Minibinder variants against an HTH arsR-type domain-containing protein

The target was an HTH arsR-type domain-containing protein from Bacillota.

Target sequence: MLNYEKNAEVLKALAHPIRIKILKELITRGACNVTQIVDILGIPQSTVSQHLSKMKSQKLIMNDRKGLEVYYSAQNKTINSIVEILLDLKILIVSKN

Starting binder sequence: NIPLPGEELYIITLETGKEKEIHEVFAKNFVEALDKGLLALRAFVKAQPDPTFIVNFDIRHGDDVARFLADVTKEGKDTFVSVEILN

Backbone model:
């Protein structure tokens, strides 16, 4: 099986302005729960949760339960480096087909 | 250079109509190779004098090639890049 379709899944997960902003905030602030992310981004919680679910499934972020709350963190140094380059170049990743 | 355990050779190619760079890098997986390729792309883009241009940006691992088209626009001190994933 050719692996470039799997490699494209990571790029597709990074190719959304909201997900890049979430990653930037997690890199800068450290772990956050959903309420904190909603407050930072100023967008509906359902939208944040959908993006977090996608990002977790693609292993861009991790979650950890602390008491009654779930916290998300950006602990992959390679992903964090990619995010910084995308932000520096103001890169928009576009997928066709 | 000698690969670390688990690293494999990736060939990064960056090309405009005027200039081409080839980088041989070692990485443990595609995501690491992409990181190194984007670092090279950033440097390559910043070195180009034209205000608009296209970069063919490829990452090859053996017979597998990931191809990207980077459409670059420079406005003042800002750079904007639209990257299309090709099949």
């Amino acid at each position: 099986m050719l692996n470039y379709e799997k490699n494209a899944e990571v790029l597709k997960a990074l190719a959304h302005p909201i997900r890049i902003k979430i990653l930037k905030e997690l890199i800068t602030r450290g772990a956050c729960n959903v309420t904190q992310i909603v407050d930072i981004l100023g967008i509906p919680q359902s939208t944040v949760s959908q993006h977090l679910s996608k990002m977790k499934s693609q292993k861009l972020i991790m979650n950890d339960r602390k008491g009654l709350e779930v916290y998300y963190s950006a602990q992959n140094k390679t992903i964090n480096s990619i995010v910084e380059i995308l932000l520096d170049l103001k890169i928009l990743i576009v997928s066709k087909n | 250079n000698i690969p670390l355990p688990g690293e494999e050779l990736y060939i990064i190619t960056l090309e405009t109509g005027k200039e081409k760079e080839i980088h041989e890098v070692f990485a443990k997986n595609f995501v690491e190779a992409l990181d190194k390729g984007l670092l090279a792309l950033r440097a390559f883009v910043k070195a180009q004098p034209d205000p608009t241009f296209i970069v063919n940006f490829d990452i090859r691992h053996g017979d597998d090639v990931a191809r990207f088209l980077a459409d670059v626009t420079k406005e003042g001190k800002d750079t904007f890049v639209s990257v299309e994933i090709l099949n």

All structures and binding outcomes described here were predicted by computer, not measured.

The first variant, V81E/V83M, had far lower predicted affinity than the starting design. Both valines, in binder strand 5, had rested against target I91 while their backbones hydrogen-bonded to the target's strand. No reliable complex emerged, so the cause is uncertain, but a charge or a longer side chain may have disrupted this hydrophobic pairing.

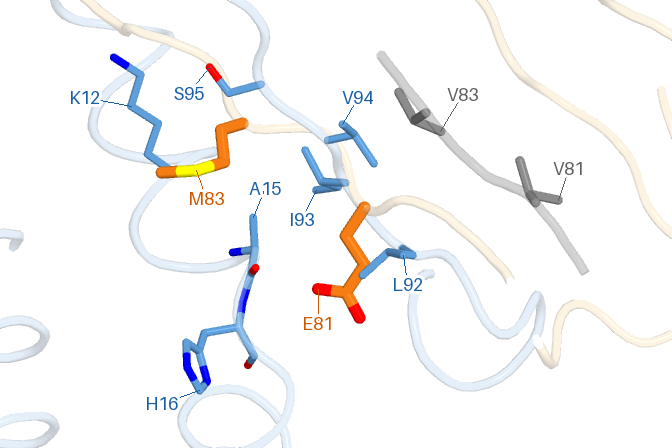
V81E/V83M overlaid on the starting pose near target K12, A15, H16 and L92 to S95, with old side chains gray, new ones orange and target residues blue. In every panel, a dashed line is a polar contact in that particular model; the text follows the consensus of the predictions, so the two can differ.

R42Q/F68M was a poorer predicted binder than the start. In binder helix 1, Q42 still touched target L89 but gave up target I85 and the salt bridge to target D88, and binder K46 lost its bridge too. Binder M68, in strand 4, met target L11 as phenylalanine had. Neither mutation could be blamed individually.

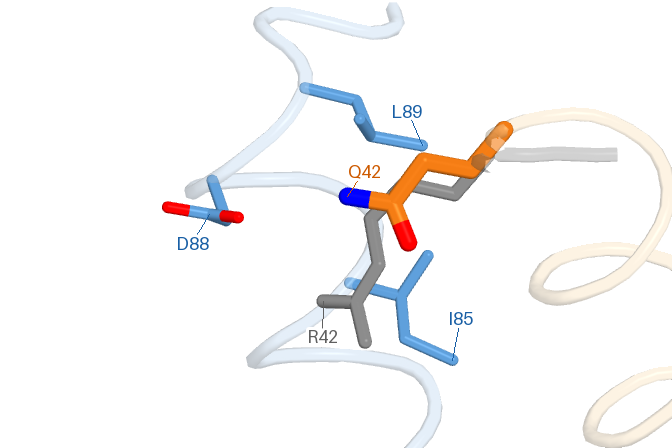
R42Q beside target I85, D88 and L89.

With D58E/S82I, predicted affinity was essentially unchanged, and the start remained the current lead. Binder position 58, in strand 3, had no lasting target contact with either side chain. In strand 5, binder I82 and E84 settled against target V94, without net benefit.

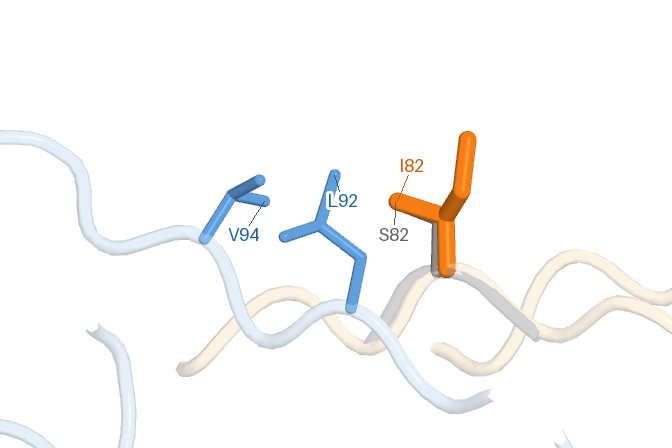
S82I with target L92 and V94.

V81M/I85R was predicted to diminish binding sharply. Binder V81 had lain against target I91, and binder I85 against target L11 and I93, and both had joined the backbone pairing between the strands. The variant could not be placed reliably, perhaps because a charged arginine suited that nonpolar surface poorly, though methionine may have contributed.

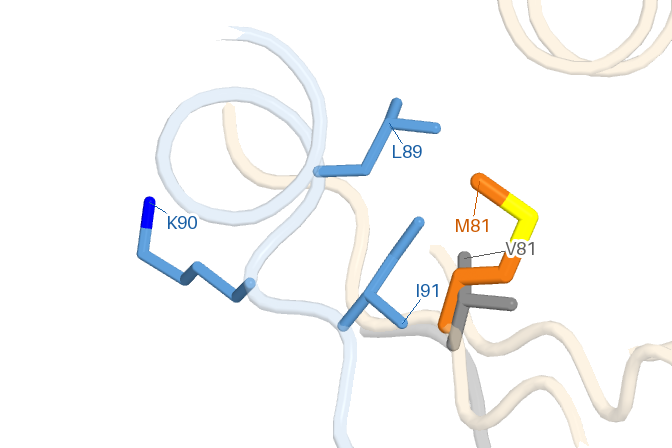
V81M overlaid on the starting pose, near target L89, K90 and I91.

D35L/V83L had higher predicted affinity and became the current lead. In helix 1, binder L35 traded a hydrogen bond to target S81 for nonpolar contact, while staying against target T78 and I82. Binder L83 preserved the strand pairing and the contacts with target I91 and I93. Either leucine may have fitted its largely hydrophobic surroundings better.

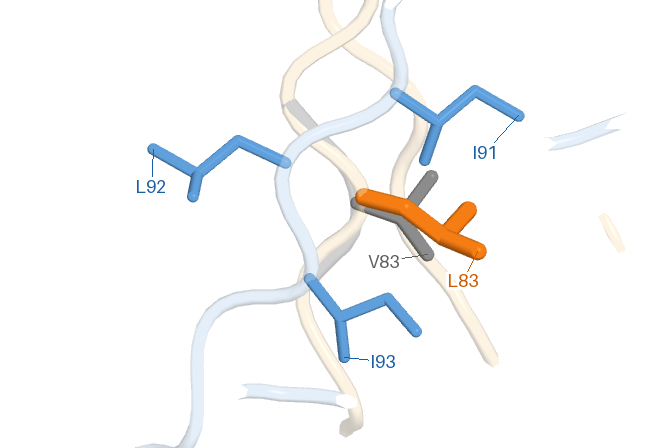
V83L alongside target I91, L92 and I93.

R42S made little difference to predicted binding and was not kept. Binder S42 stayed in touch with target L89 but lacked the salt bridge to target D88. That bridge therefore seemed dispensable, possibly because binder K46 still paired with the same aspartate.

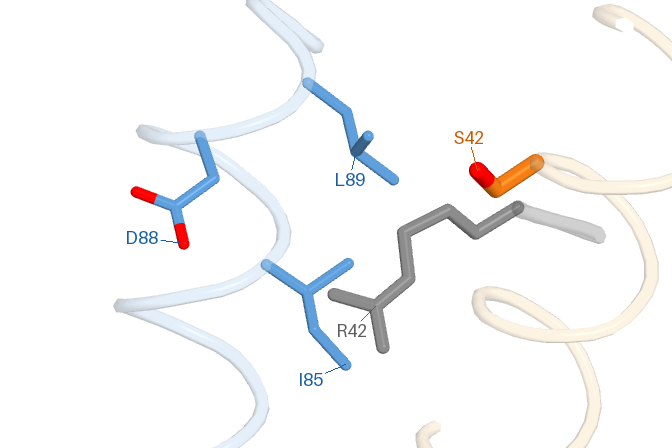
R42S near target I85, D88 and L89.

Predicted affinity held steady with N87D, which was also left behind. The binder's terminal asparagine had only grazed target Y4, and aspartate found no stable partner, so little was apparently at stake.

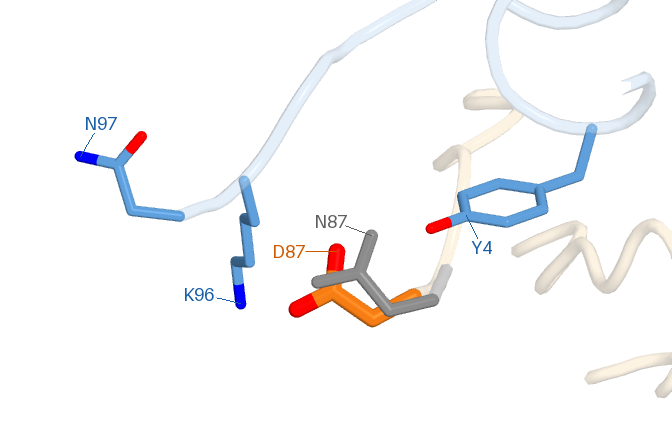
N87D with target Y4, K96 and N97.

R42Q/F80D lowered predicted affinity. Binder Q42 replaced the salt bridge to target D88 with a hydrogen bond, while D80 in binder strand 5 still lay against target K90. Since serine had been tolerated at position 42, losing the aromatic ring beside the lysine's hydrocarbon chain was a plausible cause, though it was not tested alone.

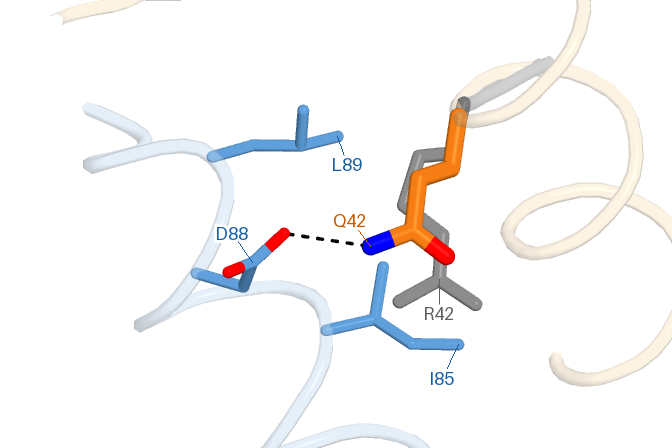
R42Q and target residues I85, D88 and L89.

R42Q/L83G was a much poorer predicted binder. Binder Q42 again hydrogen-bonded to target D88. Binder G83 kept its backbone bonds but had no side chain to offer target I91 and I93, and nearby binder I85 lost its contact with target I93 and its backbone bond to target V94. Glycine probably left a cavity and loosened the strand.

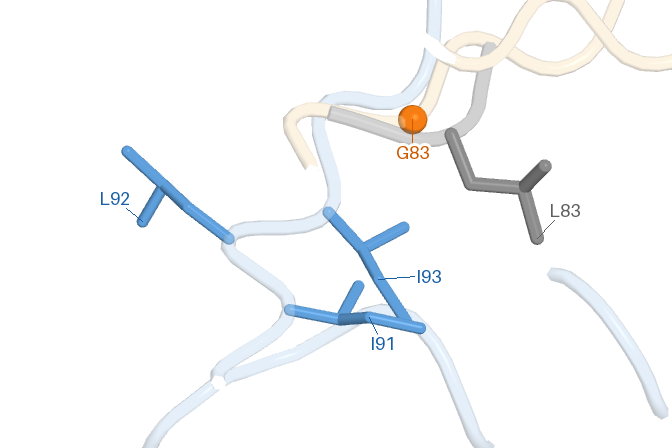
L83G next to target I91, L92 and I93.

Predicted affinity was lower for R42Y/F68Y. Binder Y42 touched target L89 but could not form the salt bridge to target D88, and binder Y68 remained on target L11. The contacts did not settle the cause, which might have been ring bulk at 42 or a hydroxyl in nonpolar surroundings at 68.

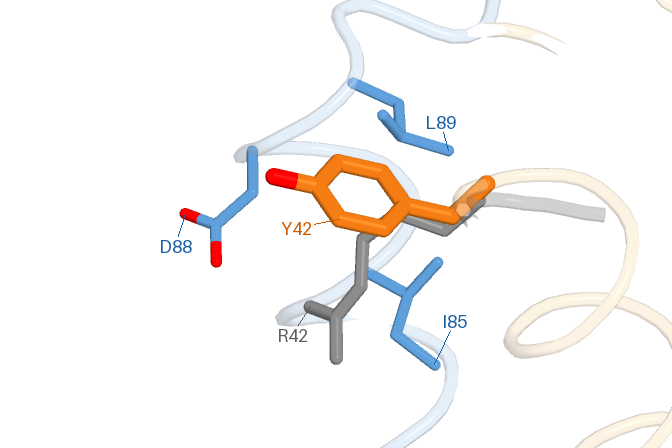
R42Y beside target I85, D88 and L89.

P51K left predicted binding about level, and the current lead stood. Neither proline nor lysine at this binder loop position engaged the target consistently, which likely explains the indifference.

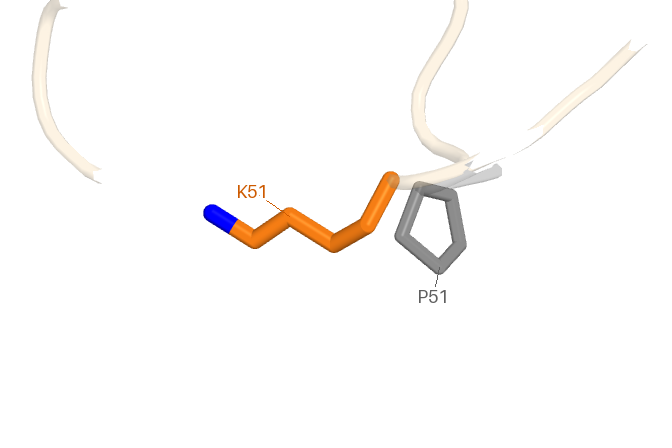
P51K, with no target residue near enough to show.

F30K/F68M was predicted to boost binding and joined D35L/V83L in the current lead. In helix 1, binder K30 lay against target N7 as phenylalanine had, while binder M68 only brushed target L11. Binder L34, L83 and I85 gained contacts with target V10, L11 and A8, respectively, though binder I85 left target I93. Lysine may have suited its polar neighbor better, but the two mutations were not separated.

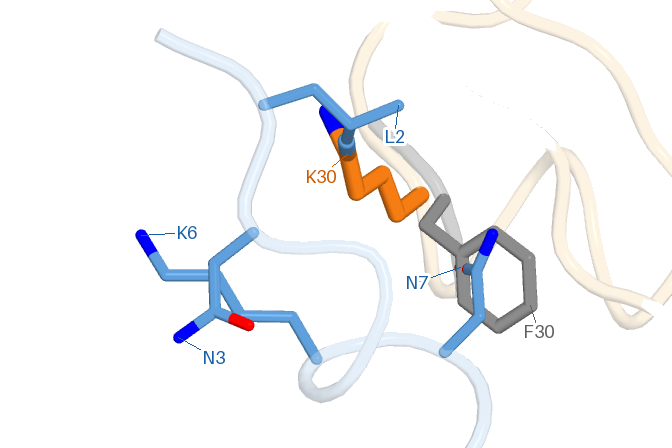
F30K among target L2, N3, K6 and N7.

E32Y/D64S gave a poorer predicted binder. In helix 1, binder Y32 leaned on target T78, which glutamate had hardly reached, and in strand 4, binder S64 met target Y4 where aspartate had held no consistent contact. These additions did not explain the decline, a reminder that more contact need not raise predicted affinity.

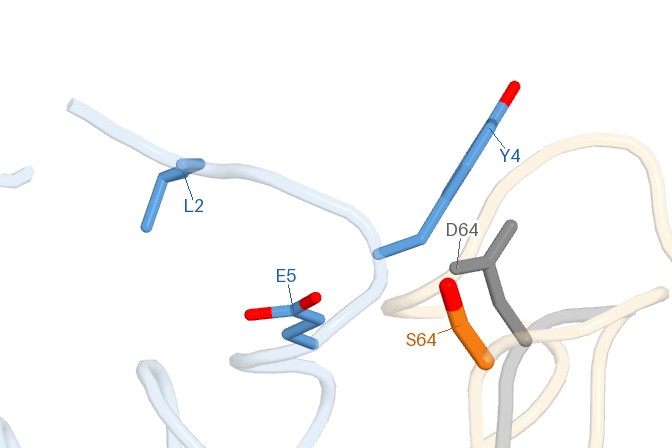
D64S with target L2, Y4 and E5.

For L39Q/R42W, predicted affinity was far lower. In helix 1, binder Q39 nearly lost target I85, which leucine had covered. Binder W42 retained target L89, but neither it nor binder K46 formed a salt bridge to target D88. Uncovering a hydrophobic residue while leaving that aspartate unpaired may have been costly in combination.

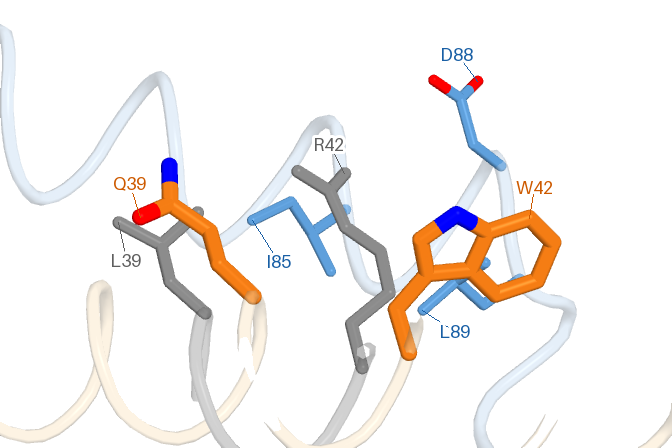
L39Q/R42W near target I85, D88 and L89.

S82I on its own produced a better predicted binder and was carried into the current lead. Like serine, binder I82 only skimmed target L92 and V94. Elsewhere, binder V31, M68 and I85 picked up target I79, L11 and I93, respectively, while the contact with target A8 lapsed. A beta-branched residue may have steadied strand 5, although any benefit seemed to depend on context, since D58E/S82I had been neutral in the starting design.

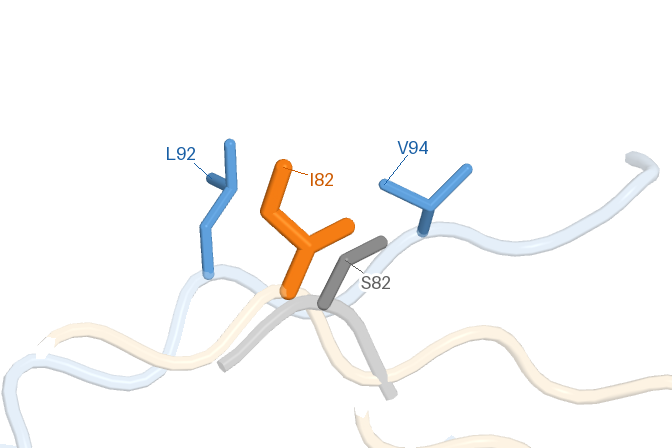
S82I beside target L92 and V94.

D78N had no appreciable effect on predicted affinity and was not adopted. In strand 5, binder N78 kept only a faint contact with target K90 in place of a salt bridge, suggesting that this charge pair contributed little.

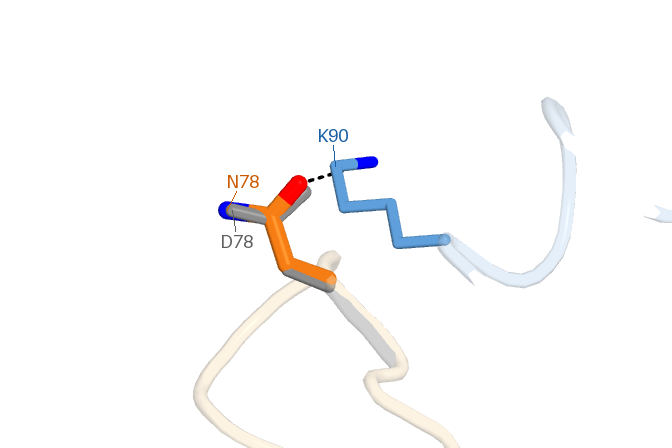
D78N with target K90.

D78Y/I85Y was predicted to diminish binding greatly. Binder Y78 rested on target K90 without a salt bridge. Binder Y85 held target L11 but lost target K12, I93 and the backbone bond to V94. The binder also shifted, drawing its V31 away from target T78 and I79. As the charge at 78 had seemed expendable, an oversized ring at 85 was the likelier cause.

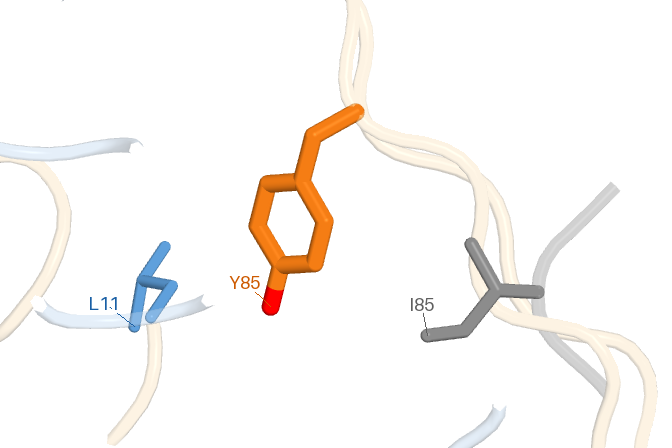
I85Y beside target L11, with the earlier binder overlaid on the new pose.

I85R alone gave lower predicted affinity. Like tyrosine, binder R85 kept target L11 but let go of target K12, I93 and V94, and binder N87 lost its backbone hydrogen bond to target K12. This end of the strand apparently needed a compact hydrophobic side chain to stay seated.

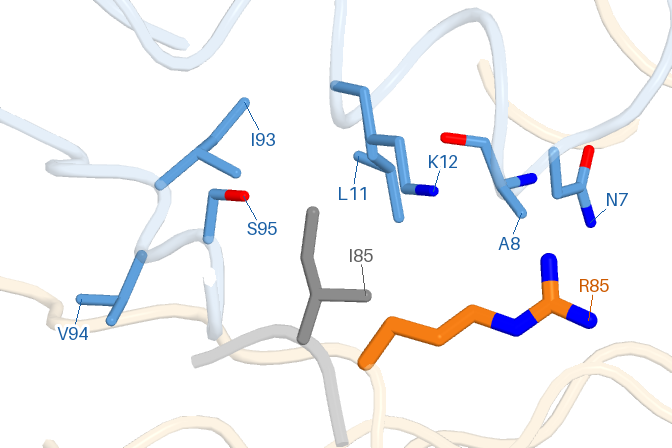
I85R among target N7, A8, L11, K12 and I93 to S95.

V31G/I59Q was a far poorer predicted binder, with no dependable bound structure. In helix 1, binder V31 had nestled among target Y4, V10, T78 and I79, whereas binder I59, in strand 3, had scarcely reached target N7. Glycine may have emptied that pocket and weakened the helix, and glutamine may have disturbed the binder's own fold.

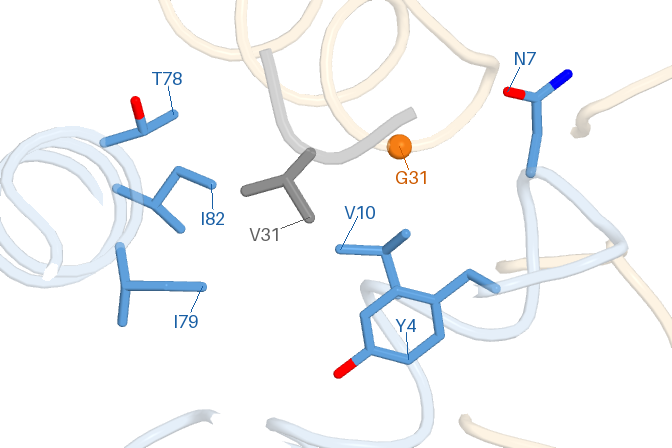
V31G overlaid on the earlier pose, among target Y4, N7, V10, T78, I79 and I82.

The best design overall carried F30K/D35L/F68M/S82I/V83L, and its predicted affinity was far higher than that of the start.

Final binder sequence: NIPLPGEELYIITLETGKEKEIHEVFAKNKVEALLKGLLALRAFVKAQPDPTFIVNFDIRHGDDVARMLADVTKEGKDTFVILEILN

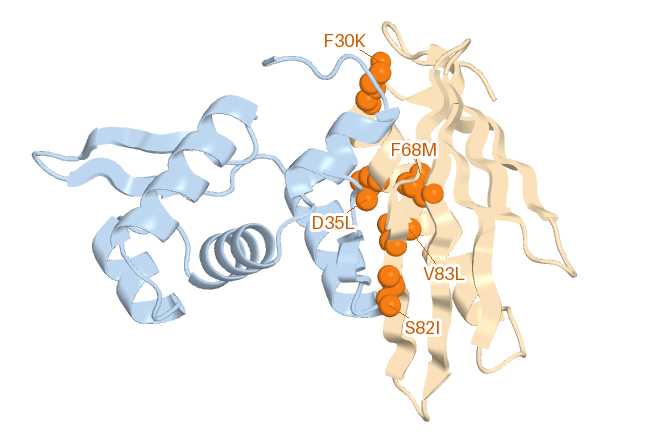
The whole final complex, with the target pale blue, the binder pale orange and side chains that differ from the start as orange spheres.

The predictions favored a binder that paired a strand with target K90 to V94 and laid a hydrophobic helix face against the target's helices. On the strand, aliphatic side chains at binder V81, L83 and I85 covered target I91, I93 and L11, with isoleucine at binder 82 helping in the final context. On the helix, binder V31, L34, L35, L38 and L39 covered target V10, L11, T78, I79, I82 and I85. Lysine at binder 30, facing polar target residues, was favored together with methionine at 68.

The salt bridges from binder R42 and D78 could each be spared, although both modelled complexes that lost all charge pairing with target D88 fared worse, which argued for keeping a positive residue such as binder K46 nearby. The clearest thing to avoid was arginine at binder 85. On the weaker evidence of paired mutations, the predictions also disfavored glycine at binder 31 or 83, tyrosine at 85, glutamate or methionine at 81, and polar replacements for L39 or F80.